Engineer: How does a nanobody grip a helical surface where greasy and aromatic side chains lie among small polar ones? The target is the CRISPR-associated endoribonuclease Cas2 from Methanohalophilus sp. RSK.

Target sequence: MPSKYIVVAYDIENDRTRLQIADILQYYGLMRIQYSVFAGEVPSNKINELSSLLFGNSLAESDTITIFPLCKECQDKVITSEPLPQEIKHLSL

Starting nanobody: EVQLQASGGGLVQPGGSLRLSCAASGITVSDYYMSWYRQAPGKQREVVATIGRQGGTYYQDSVEGRFTISRDMAKNTVYLQMNSLKPEDTAVYFCNAFRFGGGVEDYWGQGTQVTVSS

Analyst: It needs to cover the nonpolar patches while offering the polar groups hydrogen bonds. All structures and outcomes here are computed, with no experimental check. Numbering is sequential along each chain, not by an antibody scheme.

Engineer: Take the binder's tyrosine 33 to alanine in CDR1, with threonine 50 to serine in CDR2.

Analyst: The pair is predicted to destabilize the complex greatly. In the parent, our best design so far, Tyr33 touches target Leu53 and hydrogen-bonds to Asn57, while Thr50 bonds to target Ser52. The trimmed variant has no reliable pose.

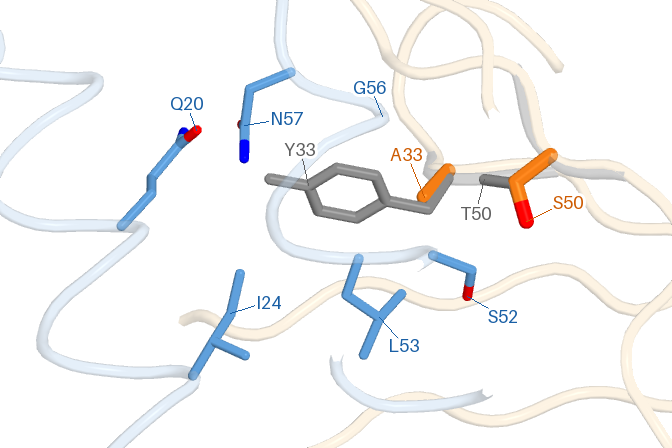
Tyrosine 33 to alanine and threonine 50 to serine, overlaid on the parent's pose near target Ser52, Leu53 and Asn57, with old side chains gray, new ones orange and target residues blue. Each close-up shows one of several predicted models, with close polar atoms joined by dashes; some don't hold up in repeat predictions, and the text doesn't count them.

Engineer: What about phenylalanine 98 to isoleucine in CDR3?

Analyst: Computed binding goes up sharply, making this the parent. Phe98 touches target Tyr27 and Leu53; isoleucine keeps only Tyr27. But binder Phe100 now reaches target Leu53, and binder Tyr33 reaches target Ile24. The smaller side chain probably lets neighboring rings settle in.

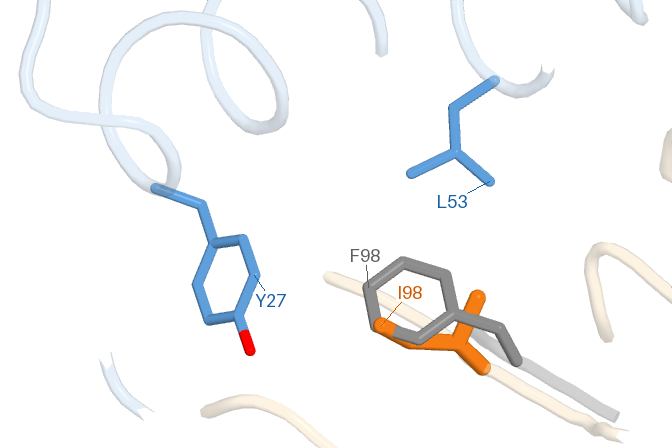
Phenylalanine 98 to isoleucine, with target Tyr27 and Leu53.

Engineer: And threonine 50 to asparagine with isoleucine 51 to phenylalanine, both in CDR2?

Analyst: That variant comes out behind in the prediction. Asn50 still meets target Ser52 but loses the hydrogen bond, and Phe51 gives up isoleucine's faint contact with target Gly56. The missing bond is a plausible cause.

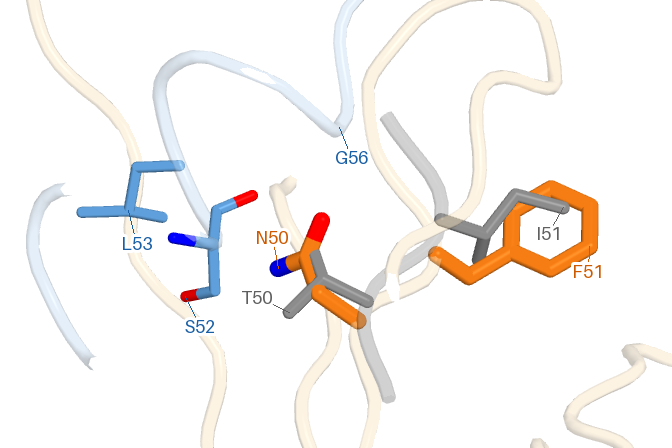
Threonine 50 to asparagine and isoleucine 51 to phenylalanine, with target Ser52, Leu53 and Gly56.

Engineer: Isoleucine 51 to leucine, plus tyrosine 58 to asparagine in the same loop?

Analyst: This is superior by the score, and both edits carry forward. Leu51, like isoleucine, only grazes target Gly56. Asn58 lets go of target Ser51 but keeps Ser52 and Phe55, and binder Thr50 gains target Leu53. A compact amide may suit this serine-rich spot, though neither edit is isolated.

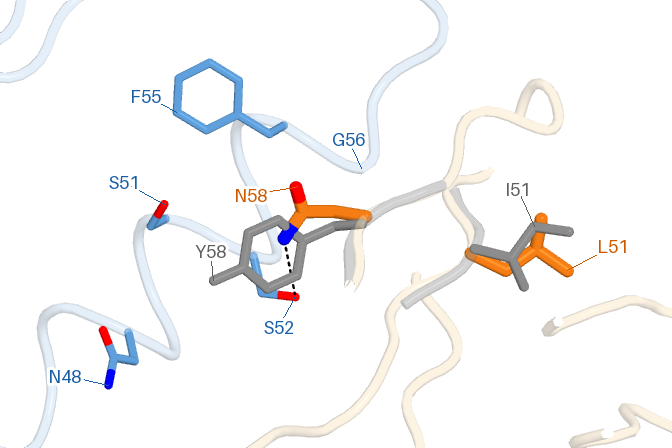
Tyrosine 58 to asparagine and isoleucine 51 to leucine, with target Ser51, Ser52, Phe55 and Gly56.

Engineer: How about asparagine 58 to leucine with phenylalanine 100 to tyrosine in CDR3?

Analyst: Together they are predicted to be very harmful, leaving no dependable placement. The parent's Phe100 lies against target Ile24, Tyr27 and Leu53, where a hydroxyl may be costly to bury. Leu58 also removes a polar group beside target Ser52.

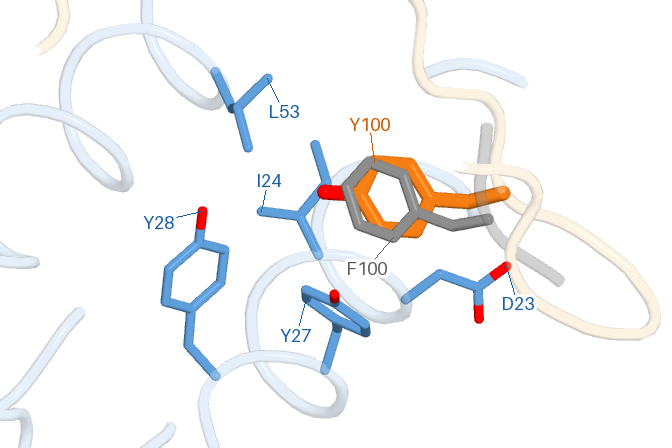
Phenylalanine 100 to tyrosine, with target Ile24, Tyr27 and Leu53.

Engineer: Suppose we change tyrosine 33 to asparagine and, in CDR3, valine 104 to proline.

Analyst: Computed binding drops steeply. Asn33 keeps target Leu53 and the bond to Asn57, but loses Ile24 and tyrosine's bond to Gln20. Pro104 touches target Tyr27 as valine does. New CDR2 contacts with target Asn57 and Leu59 apparently cannot compensate.

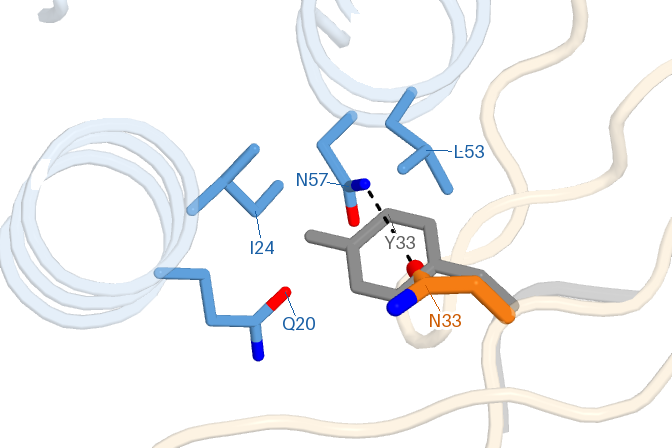
Tyrosine 33 to asparagine, with target Gln20, Ile24, Leu53 and Asn57.

Engineer: What does threonine 50 to serine do alone?

Analyst: It is far inferior by the score, and the pose becomes uncertain. Thr50 bonds to target Ser52 and nestles against Leu53. Serine retains a hydroxyl, so the missing methyl probably matters, filling space or orienting that bond.

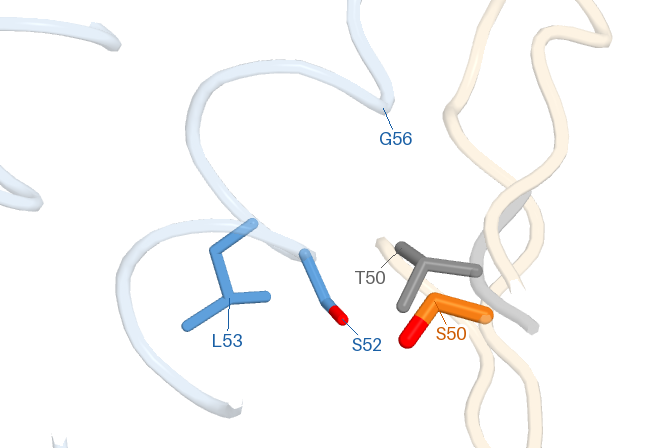
Threonine 50 to serine, with target Ser52 and Leu53.

Engineer: Consider glutamine 54 to aspartate and threonine 57 to lysine, in CDR2.

Analyst: The variant comes out ahead in the prediction and becomes the parent. Gln54 only brushes the target. Asp54 rests against target Asn57 and Ser58, bonding to the serine's backbone and side chain, a natural role for a short carboxylate. Lys57, like threonine, skims target Phe55 and Gly56.

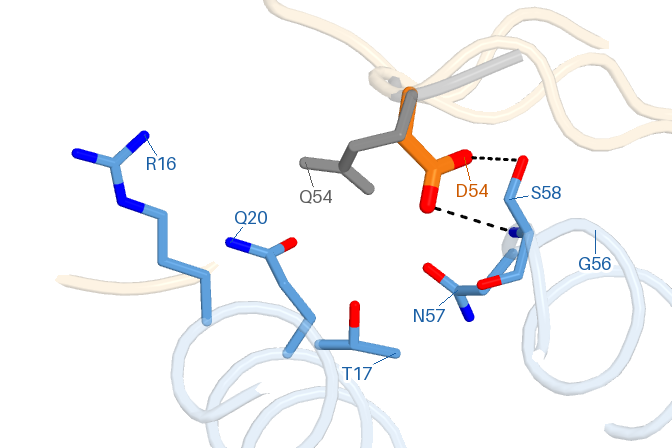
Glutamine 54 to aspartate, with target Gln20, Asn57 and Ser58.

Engineer: And changing lysine 57 to threonine again?

Analyst: That is predicted to be harmless, with about the same result, so the parent keeps lysine. Either residue makes only glancing contact. This points to Asp54 as the source of the previous gain.

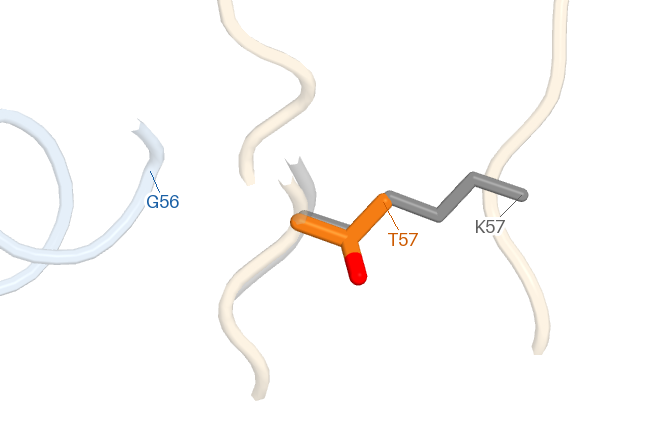
Lysine 57 to threonine, with target Gly56.

Engineer: What of the binder's glycine 55 to asparagine and glycine 56 to alanine, in CDR2?

Analyst: They are predicted to destabilize the complex severely. Asn55 finds no lasting contact. Ala56 touches target Gly56 and Asn57, but the backbone bond to Ser58 disappears, as does binder Gly52's bond to target Gly56. Binder Thr50 and Asp54 also shed contacts. The loop may need glycine's backbone freedom.

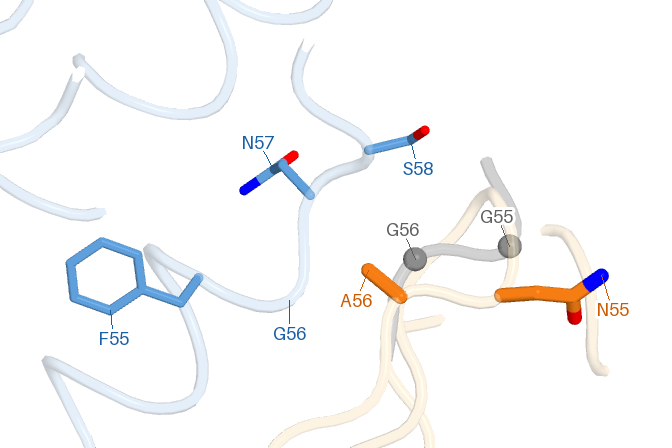
Glycine 56 to alanine and glycine 55 to asparagine, with target Gly56, Asn57 and Ser58.

Engineer: Lysine 57 to valine, together with asparagine 58 to leucine?

Analyst: This falls far behind in the prediction. Val57 remains peripheral. Leu58 still meets target Ser52 and Phe55 but cannot make the hydrogen bond to Ser52 that Asn58 has in this parent, and binder Thr50 loses target Leu53. That suggests position 58 prefers a polar group.

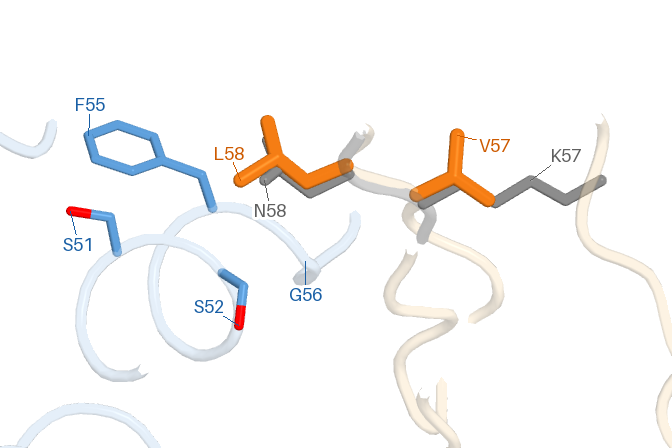
Asparagine 58 to leucine and lysine 57 to valine, with target Ser52, Phe55 and Gly56.

Engineer: How does tyrosine 33 to threonine fare with valine 104 to leucine?

Analyst: Computed binding goes down heavily, with no trustworthy pose. Threonine is probably too short to span target Gln20, Ile24, Leu53 and Asn57, though leucine's extra bulk beside target Tyr27 could contribute.

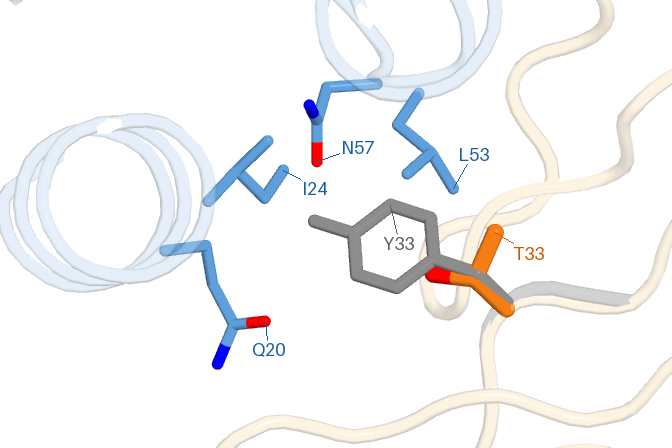
Tyrosine 33 to threonine, overlaid on the parent's pose near target Gln20, Ile24, Leu53 and Asn57.

Engineer: Take threonine 50 to isoleucine and aspartate 54 to tyrosine.

Analyst: The result is much inferior by the score, and its placement is unresolved. Isoleucine lacks the hydroxyl that bonds to target Ser52, while tyrosine replaces the carboxylate holding target Ser58. Either loss could be responsible.

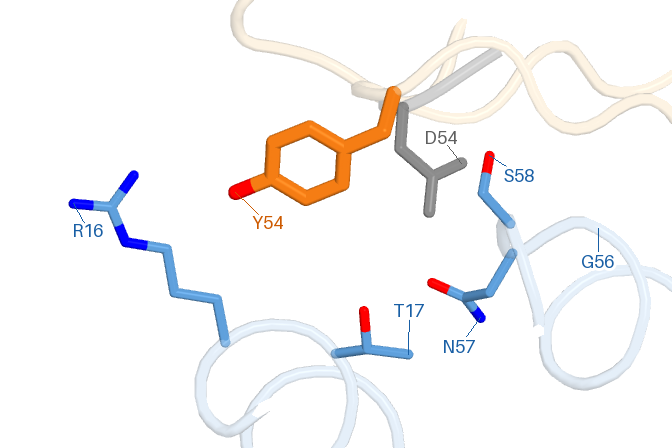
Aspartate 54 to tyrosine, with target Asn57 and Ser58.

Engineer: What about glycine 52 to lysine in CDR2, with glycine 55 to alanine?

Analyst: These are predicted to be very harmful, and no clear binding mode emerges. The parent's Gly52 bonds backbone to backbone with target Gly56, an approach that may leave no room for lysine. Ala55 could also strain the loop near target Ser58.

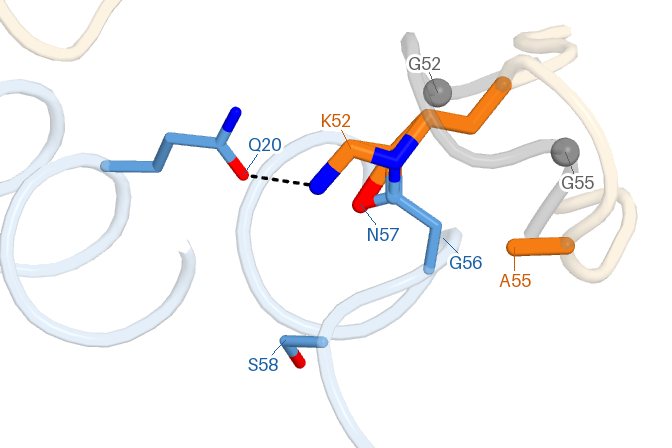
Glycine 52 to lysine and glycine 55 to alanine, with target Gly56, Asn57 and Ser58.

Engineer: And the binder's glycine 56 to proline with isoleucine 98 to phenylalanine?

Analyst: The prediction puts this far behind, without a settled pose. Proline constrains the backbone that bonds to target Ser58, and phenylalanine restores the bulk beside target Tyr27 that fared worse earlier. Their shares cannot be separated.

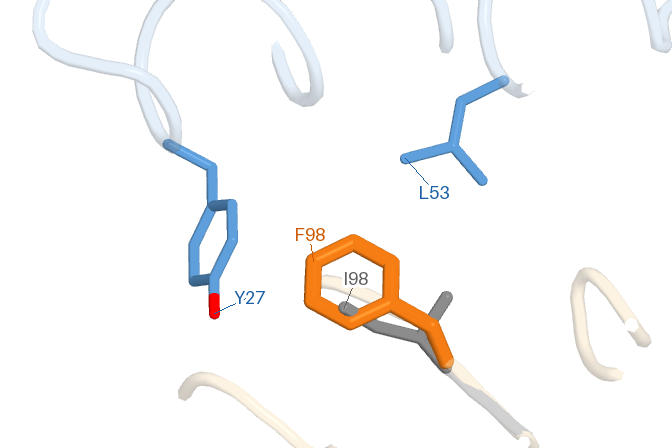
Isoleucine 98 to phenylalanine, overlaid on the parent's pose near target Tyr27 and Leu53.

Engineer: How about threonine 50 to serine with phenylalanine 100 to leucine?

Analyst: Computed binding falls sharply, and the docking is unreliable. Leucine may cover target Ile24, Tyr27 and Leu53 less fully than the ring. However, Ser50 alone is already predicted to be very harmful, so this says little about Leu100.

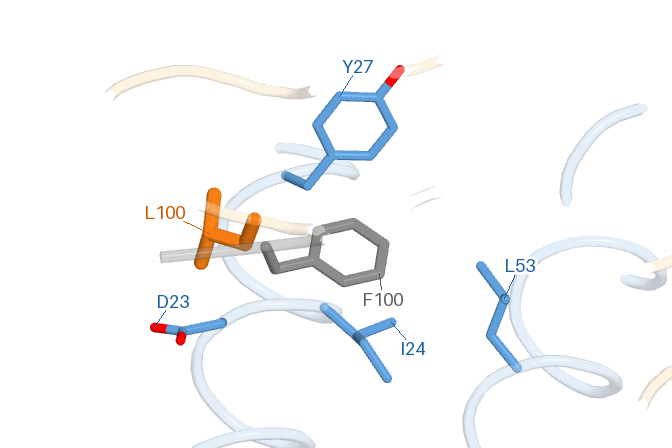
Phenylalanine 100 to leucine, overlaid on the parent's pose near target Ile24, Tyr27 and Leu53.

Engineer: Which design is best overall?

Analyst: The one carrying Leu51, Asp54, Lys57, Asn58 and Ile98. It is far ahead of the start in the prediction, with a confidently modelled interface.

Final nanobody: EVQLQASGGGLVQPGGSLRLSCAASGITVSDYYMSWYRQAPGKQREVVATLGRDGGKNYQDSVEGRFTISRDMAKNTVYLQMNSLKPEDTAVYFCNAIRFGGGVEDYWGQGTQVTVSS

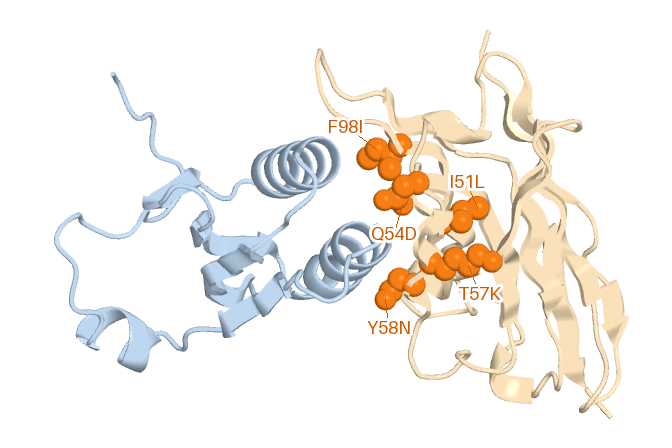
The whole final complex, with the target pale blue, the binder pale orange and side chains that differ from the start as orange spheres.

Engineer: So what does this target want from a binder?

Analyst: The predictions favor nonpolar cover over target Ile24, Tyr27 and Leu53, supplied by binder Phe100, Ile98 and Val104, with Tyr33 adding both a ring and hydrogen bonds. Framework Tyr37 and Val47 rest on the helix bearing target Asn48, Glu49 and Ser52.

In CDR2, they favor short polar side chains: Thr50 and Asn58 facing target Ser52, and Asp54 holding target Ser58. Binder position 57 accepts lysine or threonine. The clearest things to avoid are serine at binder position 50 and phenylalanine at 98. On the weaker evidence of paired edits, the predictions also discourage shrinking Tyr33, putting leucine at 58, or replacing the binder's glycines at 52, 55 and 56.